# Tuning an antibody against the UPF0235 protein DDG59_06610

The target was DDG59_06610, a bacterial UPF0235 protein: MTMRTERKFHDSSGGTAFVVRVVPKSARNEVAELMSDGTVRIHLTAPPVEGKANRQLIEFLADLFQVKASRVAILAGEKSKEKIISVEGLSPTAVEKILRDNIRDK

The starting binder was an antibody Fv: VH: QVQLVQSGAEVKKPGASVKVSCKASGYTSTRGPIQWVRQAPGQGLEWMGEIYLHTGMTEYTENFKDRVTMTRDTSTSTVYMELSSLRSEDTAVYYCARPLGYSSSSPLTVVWGQGTLVTVSS VL: DIQMTQSPSSLSASVGDRVTITCGASENILDFLNWYQQKPGKAPKLLIYGADDLADGVPSRFSGSGSGTDFTLTISSLQPEDFATYYCQNTYYGKYTFGQGTKVEIK

Predicted complex (target, then binder):
């Protein structure tokens, strides 16, 4: 269970892809945890209805990464709480640094 | 309002080191990077690297990675840039800069320190 | 590394003129480009980010355009306070390379 070598932040055609697990209807939007398998757990206030959580996720990540919303896309899992996200124009190292900088204090 | 206040001008001899401080105040968050940019007299801007005040994570350009060290003190909201093995071409004004958060309702801005002149002469 | 080349190196213009400055990147940087203004003895000031977005408090006479490798900063009607040196900066992939600068002087 400790050997997940390829689920981290992936260099993807001029950007980075990574896995997000969304927890909707939370008290605030935040990066809650960087899980041991490389999945990023993100809390969102939006309910899980009619794409509201997906729109909020894209906007939250765009703000976090300081990029235009058009640079953030859901590549897979639009209807799932686990999604594959891409961010154009940022390296895997940059994405990881920004995510770790913004992890909530426990 | 966020302000960045840098340490005063320094005069150094070749081979020495210099350590410049940059203190953040105002709506102080420990999150986000503080970046360092230098400018030699009559020359353009040169990005040196960055440090995250919260985590201490750094990144340096290739030109500086062997001579620059950035550190931070979260208790005083201060970052430091130390440049070693100084040469005359390191004579420059050194700036710290902090991008303030972009949001869907707020355009980006960047806060700059006032600059620190470092003169390297024999 | 990505090289940023500005043109022209300097220009002279009159108040009211339309001023255009170009910036070329050695590789495709999408729209990851900033423009800065710097006056003598002062720190730089962000004008444009993401190739075409105005930074906070920047007058609407400033605009940016372009994507890929070719970028333009335009001042639609030059004002006396616009005397400065202008720099483009690549921000693609965490590579923060500046152009060499363009000095704008009054005629």
């Amino acid at each position: 269970m400790t050997m997940r070598t390829e689920r981290k932040f992936h260099d993807s055609s001029g950007g980075t892809a990574f896995v997000v697990r969304v927890v909707p209807k939370s008290a605030r939007n935040e990066v809650a945890e960087l899980m041991s398998d490389g999945t990023v757990r993100i809390h969102l206030t939006a309910p899980p209805v009619e794409g509201k959580a997906n729109r909020q996720l894209i906007e939250f990540l765009a703000d976090l990464f300081q990029v235009k919303a058009s640079r953030v896309a859901i590549l897979a899992g639009e209807k799932s709480k686990e999604k594959i996200i891409s961010v154009e124009g940022l390296s895997p190292t940059a994405v990881e640094k920004i995510l770790r900088d913004n992890i909530r204090d426990k | 309002q966020v302000q960045l206040v840098q340490s005063g001008a320094e005069v150094k001899k070749p081979g020495a080191s210099v350590k410049v401080s940059c203190k953040a105040s105002g709506y102080t968050s420990t999150r986000g990077p503080i970046q360092w940019v230098r400018q030699a007299p009559g020359q353009g801007l040169e990005w040196m690297g960055e440090i995250y005040l919260h985590t201490g994570m750094t990144e340096y350009t290739e030109n500086f990675k062997d001579r620059v060290t950035m550190t931070r003190d979260t208790s005083t909201s201060t970052v430091y840039m130390e440049l070693s093995s100084l040469r005359s071409e390191d004579t420059a004004v050194y700036y710290c800069a902090r991008p303030l958060g972009y949001s869907s309702s707020s355009p980006l801005t960047v806060v700059w320190g006032q600059g620190t002149l470092v003169t390297v002469s024999s | 590394d990505i090289q940023m080349t500005q043109s022209p190196s300097s220009l002279s213009a009159s108040v009211g003129d339309r001023v255009t400055i170009t910036c070329g990147a050695s590789e495709n940087i999408l729209d990851f480009l900033n423009w800065y203004q710097q006056k003598p003895g002062k720190a730089p000031k962000l004008l444009i980010y993401g190739a075409d977005d105005l930074a906070d408090g920047v007058p609407s006479r400033f605009s940016g355009s372009g994507s890929g490798t070719d970028f333009t900063l335009t001042i639609s009607s030059l004002q006396p306070e616009d005397f400065a040196t202008y720099y483009c900066q690549n921000t693609y992939y965490g590579k923060y390379t500046f152009g060499q600068g363009t000095k704008v002087e009054i005629k």

Antibody residues are marked HC (heavy chain) or LC (light chain) and numbered sequentially along each chain. Unmarked residues belong to the target.

The heavy chain met a charged stretch from Lys97 to Asp105 and reached toward Asp63 and Gln66. The light chain covered the basic Lys68 and Arg71, plus a glycine-rich patch around Gly14, Gly15 and Gly89.

All structures and binding effects here were computed, not measured. Each variant was built from and compared with the best design so far, called the reference.

## 1. HC Leu108 to Tyr, LC Tyr93 to Phe

HC Leu108, in CDR-H3, grazed Gln66. LC Tyr93, in CDR-L3, hydrogen bonded to Asp11 and lay across Gly14, Gly15 and Gly89 through Ser91. Predicted binding was much weaker, and the complex could not be placed reliably. The added heavy-chain bulk or the missing light-chain hydroxyl could have been responsible.

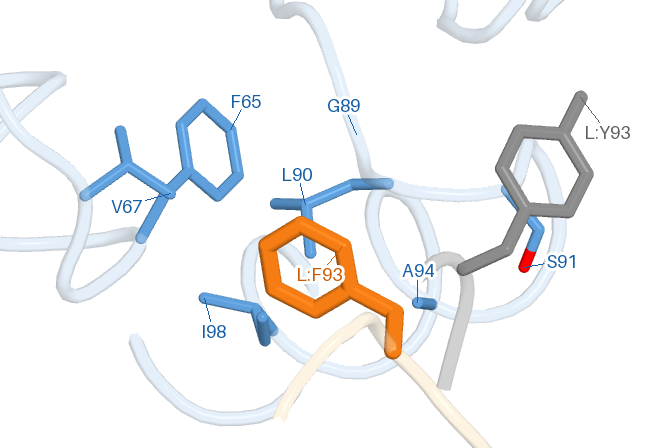
LC Tyr93 to Phe near Gly89, Leu90 and Ser91, overlaid on the reference pose, with the old side chain gray, the new one orange and target residues blue. Only one of the repeated predictions is pictured each time, with dashes for its possible hydrogen bonds; some don't hold up in repeat predictions, and the text doesn't count them.

## 2. HC Arg31 to Pro, LC Leu30 to Tyr

HC Arg31, in CDR-H1, hydrogen bonded to the backbone of Asp101 and Ile103 and formed a salt bridge with Asp105. LC Leu30, in CDR-L1, rested against Arg71. This pair made a far poorer predicted binder, with no dependable pose. Proline cannot supply arginine's charge or hydrogen bonds, though the tyrosine may also have contributed.

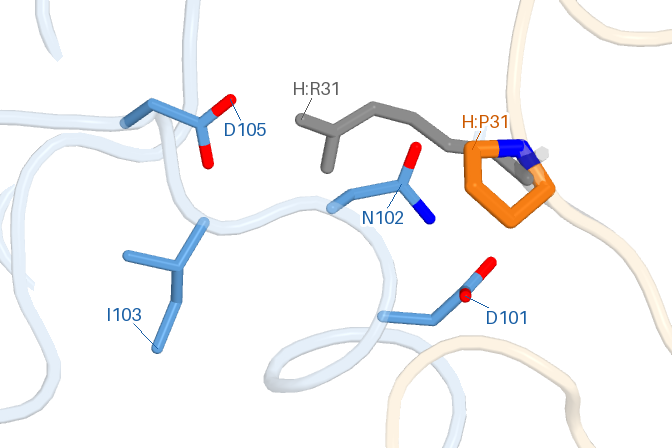
HC Arg31 to Pro, overlaid on the reference pose, beside Asp101, Ile103 and Asp105.

## 3. LC Phe32 to Lys, LC Tyr93 to Arg

LC Phe32 sat against Val67, Arg71, Glu88 and Gly89, while LC Tyr93 covered the adjoining glycine patch. The modelled interaction got much weaker and its geometry uncertain. Flexible, charged chains were probably poor substitutes for rings here, although the two effects could not be separated.

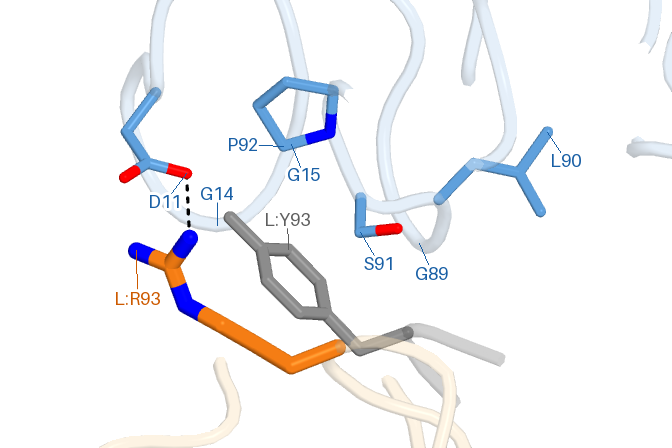
LC Tyr93 to Arg with Asp11, Gly14, Gly15 and Gly89 through Pro92.

## 4. LC Asp31 to Ser

LC Asp31, in CDR-L1, formed salt bridges with Lys68 and Arg71. Predicted binding was weaker with serine. The antibody adopted a different pose, in which LC Ser31 only brushed Arg55. The negative charge had probably helped hold the light chain over the basic patch.

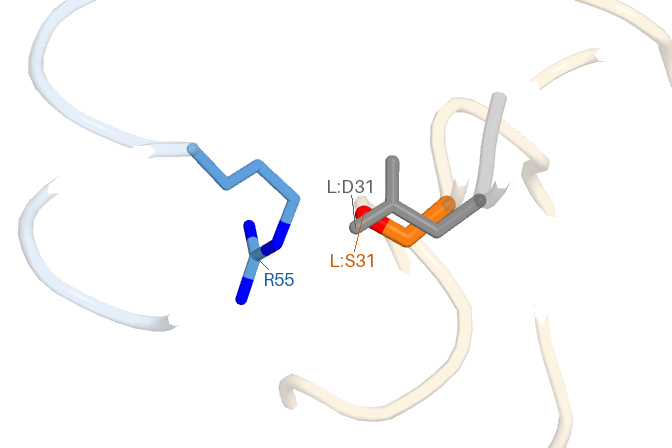
LC Asp31 to Ser near Arg55, with the reference binder overlaid on the variant's pose.

## 5. HC Tyr52 to Leu, HC His54 to Val

In CDR-H2, HC Tyr52 leaned on Lys97 and Asp101, and HC His54 touched Asp101 and hydrogen bonded to its backbone. The result was a much poorer predicted binder that lacked a trustworthy pose. Smaller, nonpolar side chains plausibly suited this charged surface badly, but neither mutation was tested alone.

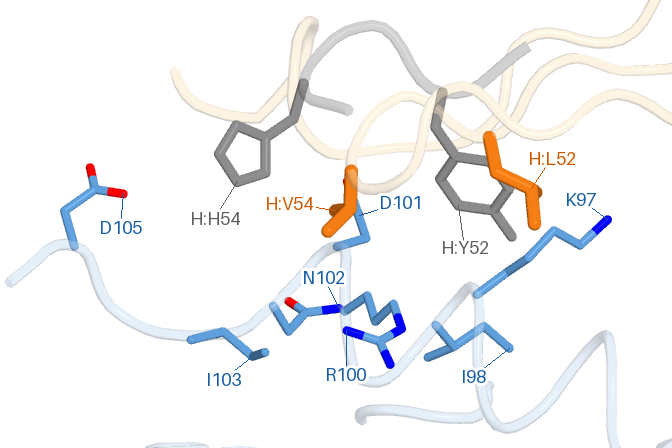
HC Tyr52 to Leu and HC His54 to Val, overlaid on the reference pose, near Lys97, Arg100 and Asp101.

## 6. HC Arg31 to Met

This variant changed only HC Arg31, the partner of Asp105 and the nearby backbone. Predicted binding fell sharply, leaving no clear docking arrangement. Methionine is long and flexible but neutral, suggesting that this reference depended on arginine's charged, hydrogen-bonding tip.

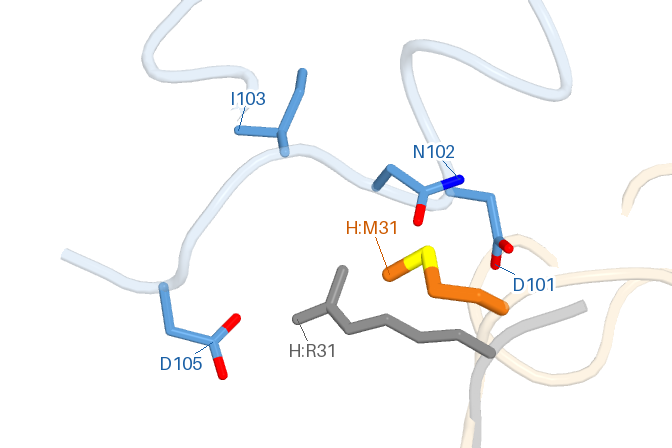
HC Arg31 to Met, overlaid on the reference pose, with Asp101, Asn102, Ile103 and Asp105.

## 7. LC Phe32 to Trp, LC Tyr93 to Glu

Both original rings touched Gly89, with LC Phe32 also meeting Arg71 and LC Tyr93 reaching Asp11. The modelled interaction became far weaker, and no reliable pose emerged. Glutamate may have been repelled by Asp11, or tryptophan may have crowded its neighbors.

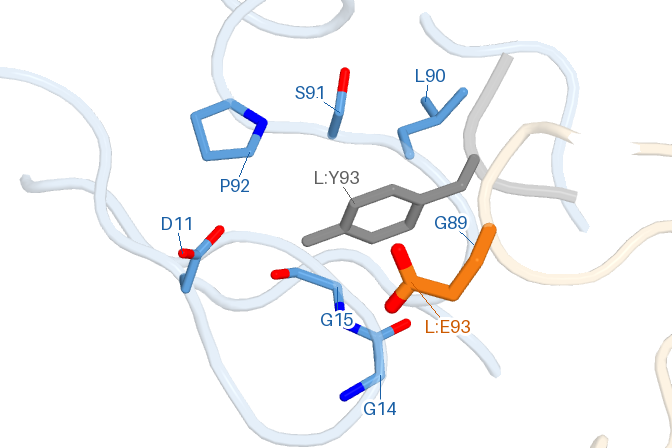
LC Tyr93 to Glu among Asp11, Gly14, Gly15 and Gly89.

## 8. HC Ser103 to Thr

HC Ser103, in CDR-H3, made only glancing contact with Asp63. Adding a methyl group gave a far poorer predicted binder whose placement was uncertain. That faint contact does not explain the loss, though a branched side chain might have disturbed the loop.

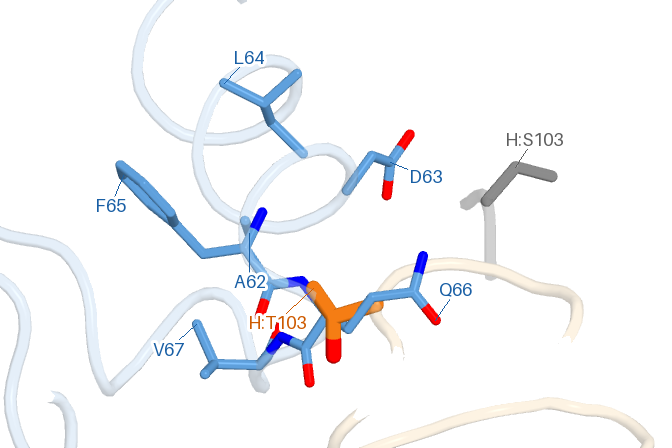
HC Ser103 to Thr, overlaid on the reference pose, near Asp63, Leu64 and Gln66.

## 9. LC Tyr92 to Thr

LC Tyr92, in CDR-L3, lay against Gly89 and hydrogen bonded to the backbone of Gly14. With threonine, predicted binding was much weaker and the pose unresolved. Threonine kept a hydroxyl but probably lacked the reach and flat face to cover these glycines.

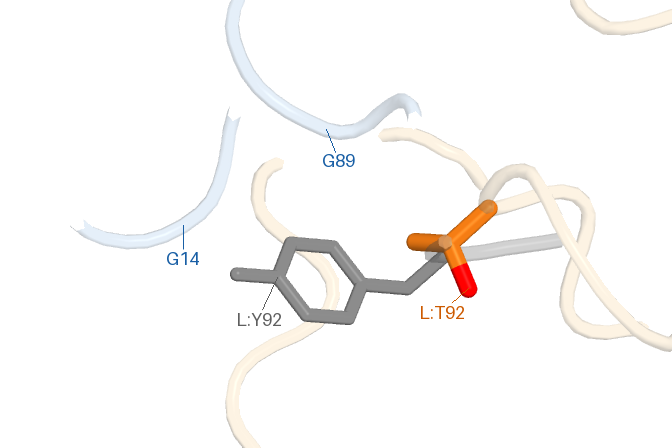
LC Tyr92 to Thr, overlaid on the reference pose, beside Gly14 and Gly89.

## 10. LC Tyr92 to Leu

Leucine offered a larger, nonpolar replacement for the same ring between Gly14 and Gly89. The modelled interaction again got much weaker, without a credible pose. Together, the two variants suggested that tyrosine's shape mattered, since flat rings fit well against the exposed backbone of glycines.

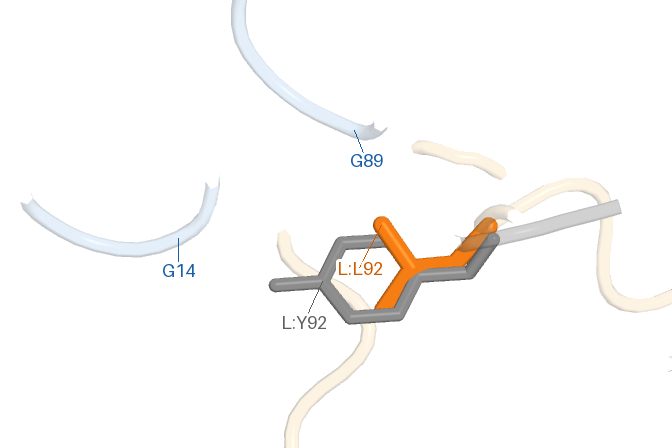
LC Tyr92 to Leu with Gly14 and Gly89.

## 11. HC Tyr102 to Phe, LC Phe32 to Tyr

HC Tyr102, in CDR-H3, rested on Gln66, and LC Phe32 contacted Val67, Arg71, Glu88 and Gly89. One ring lost a hydroxyl and the other gained one. Predicted binding dropped steeply, and the complex could not be positioned with confidence. The known contacts do not reveal which change mattered.

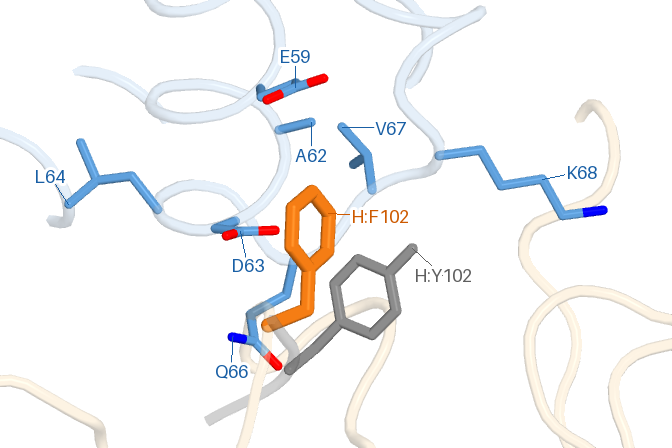
HC Tyr102 to Phe, overlaid on the reference pose, near Asp63, Gln66 and Val67.

## 12. LC Thr91 to Ser

LC Thr91 only skimmed Gly89. Removing its methyl group produced a much poorer predicted binder with no settled pose. Target contacts offer little explanation, but the threonine may have supported CDR-L3 and its neighboring rings.

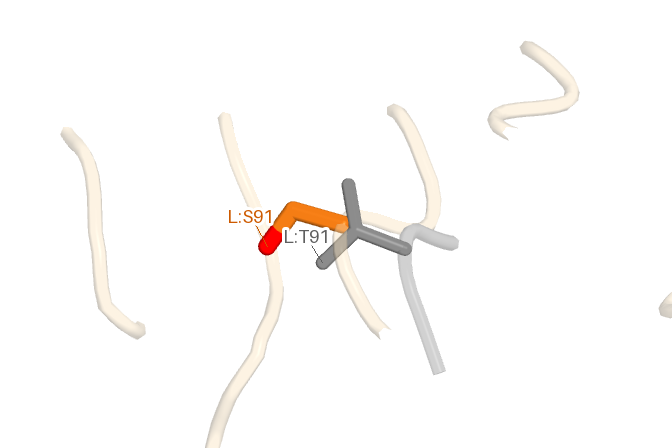
LC Thr91 to Ser, overlaid on the reference pose, with no target residue close enough to draw.

## 13. HC Leu53 to Pro, HC His54 to Arg

HC Leu53 had no consistent target contact, while HC His54 touched Asp101 and bonded to its backbone. The modelled interaction got stronger, and both mutations entered the reference.

HC Arg54 kept those contacts, added a hydrogen bond to the Ile103 backbone and formed a salt bridge with Asp105. Its length and charge likely suited this acidic stretch. HC Pro53 still had no lasting target contact but may have stiffened the loop, so the gain belongs to the pair.

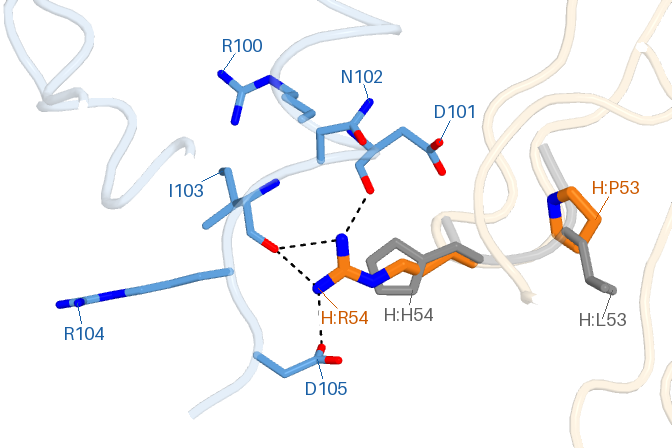
HC Leu53 to Pro and HC His54 to Arg beside Arg100 through Asp105.

## 14. LC Tyr93 to Asn

In the new reference, LC Tyr93 covered the glycine patch and hydrogen bonded to Asp11 and the Gly15 backbone. Asparagine made a poorer predicted binder.

LC Asn93 retained a backbone-to-backbone bond with Gly89 and bonded to the Leu90 and Ser91 backbone, while LC Asp53 gained a salt bridge with Lys68. These additions apparently could not make up for losing the ring's broad contact.

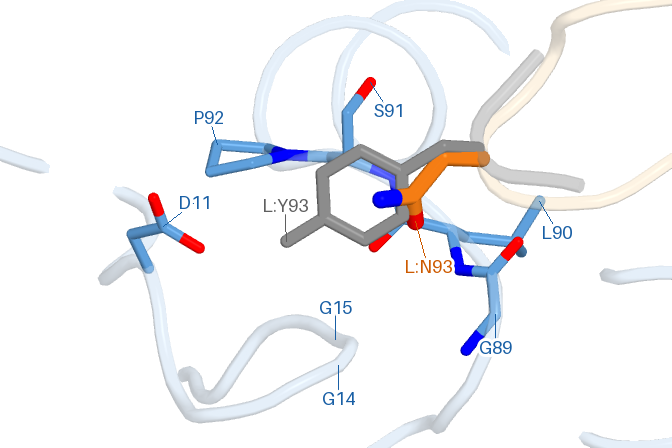
LC Tyr93 to Asn with Asp11, Gly14, Gly15 and Gly89 through Pro92.

## 15. LC Tyr93 to Trp

The same tyrosine, with its bonds to Asp11 and Gly15, gave way to a larger ring system. Predicted binding was stronger, and the mutation was carried forward.

LC Trp93 spread over Asp11, Gly14, Gly15 and Gly89 through Ser91. Its backbone kept the bond to Gly89 and added one to Ser91. The tyrosine's side-chain hydrogen bonds disappeared, as did the bond from LC Tyr92 to Gly14, suggesting that aromatic coverage mattered more.

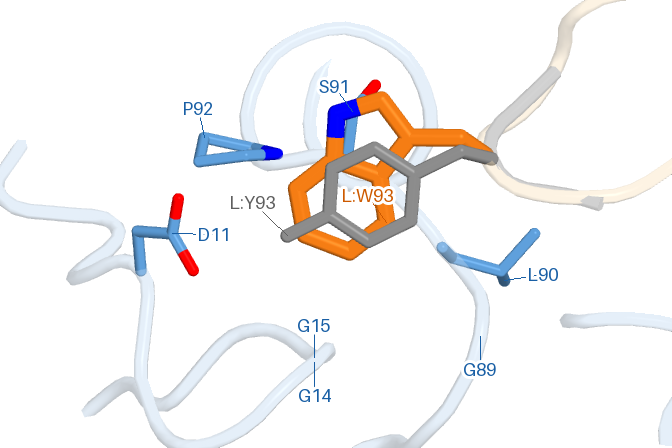
LC Tyr93 to Trp among Asp11, Gly14, Gly15, Gly89, Leu90 and Ser91.

## 16. LC Leu30 to Tyr

LC Leu30 now nestled against Arg71 and Glu88. With tyrosine there, the modelled interaction got weaker, so leucine stayed.

LC Tyr30 merely grazed Ser13, Gly14 and Arg71. HC Tyr102 gained contact with Val67, and LC Phe32 with Arg71 and Glu88, but LC Trp93 lost its packing on Gly89 and its bond to Ser91. The bulkier residue probably fitted poorly and unsettled the tryptophan.

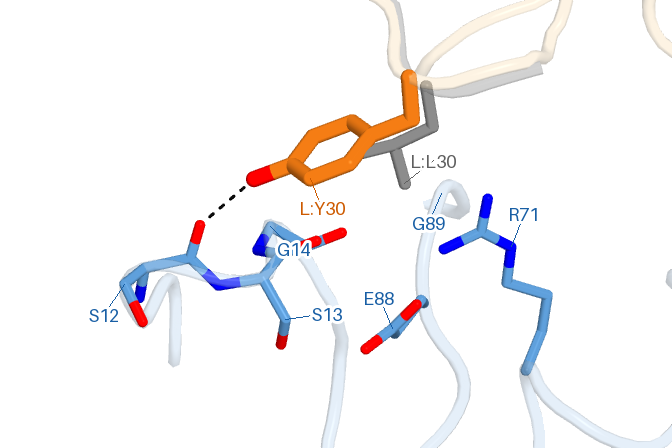
LC Leu30 to Tyr near Ser13, Gly14, Arg71 and Glu88.

## 17. LC Gly50 to Asn

LC Gly50, in CDR-L2, hydrogen bonded to Lys68 through its backbone. Asparagine gave a better predicted binder and joined the reference.

LC Asn50 bonded to the Gln66 backbone and lay against Lys68, while LC Phe32 gained contact with Arg71. A small polar side chain seems to have filled space that glycine left empty.

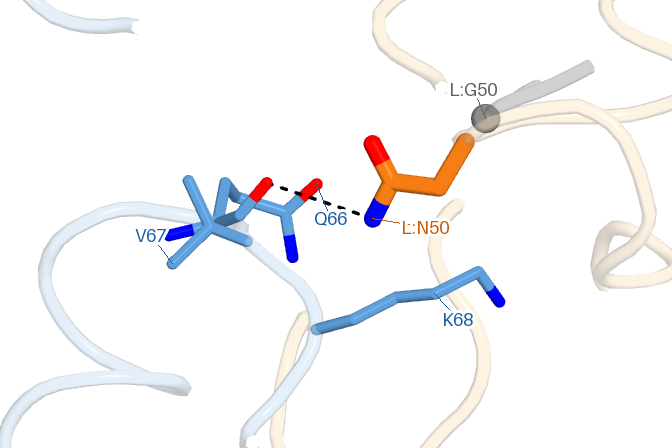
LC Gly50 to Asn beside Gln66, Val67 and Lys68.

## What this target wants from a binder

The best design combined HC Leu53 to Pro, HC His54 to Arg, LC Tyr93 to Trp and LC Gly50 to Asn. Its predicted binding was much stronger than the starting antibody's, with a confidently modelled interface.

Its sequence was: VH: QVQLVQSGAEVKKPGASVKVSCKASGYTSTRGPIQWVRQAPGQGLEWMGEIYPRTGMTEYTENFKDRVTMTRDTSTSTVYMELSSLRSEDTAVYYCARPLGYSSSSPLTVVWGQGTLVTVSS VL: DIQMTQSPSSLSASVGDRVTITCGASENILDFLNWYQQKPGKAPKLLIYNADDLADGVPSRFSGSGSGTDFTLTISSLQPEDFATYYCQNTYWGKYTFGQGTKVEIK

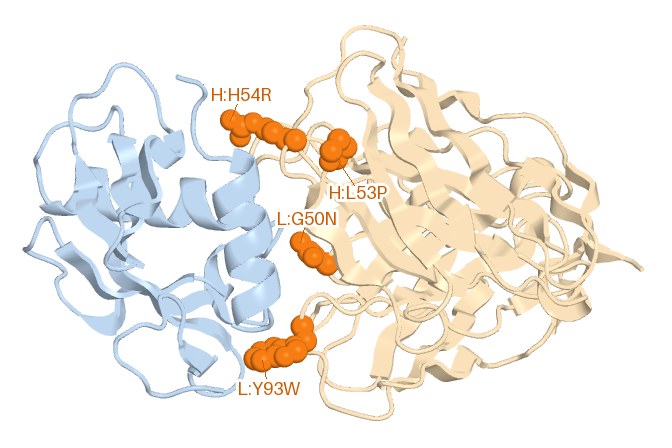
The final complex, with the target pale blue, the binder pale orange and side chains that differ from the start as orange spheres.

The predictions favor broad aromatic side chains over the glycine patch, especially LC Trp93 beside LC Tyr92, with LC Phe32 and the compact LC Leu30 near Arg71 and Glu88.

Elsewhere they favor complementary charges. In the final model, LC Asp31 paired with Arg71, LC Asp52 and LC Asp53 with Lys68, and HC Glu50 and HC Glu59 with Lys97, although only LC Asp31 was tested. The polar LC Asn50 added a bond to Gln66.

The stretch from Asp101 to Asp105 appears to suit arginine. HC Arg54, introduced with HC Pro53, ended up making the contacts first held by HC Arg31, which now rested against Asn102.

The predictions argue against removing the charge at LC 31, stripping HC Arg31 from the starting design, placing small or aliphatic residues on the glycine patch, or putting tyrosine at LC 30. Even conservative changes at HC Ser103 and LC Thr91 sharply weakened predicted binding, so light contact did not make a position safe to mutate.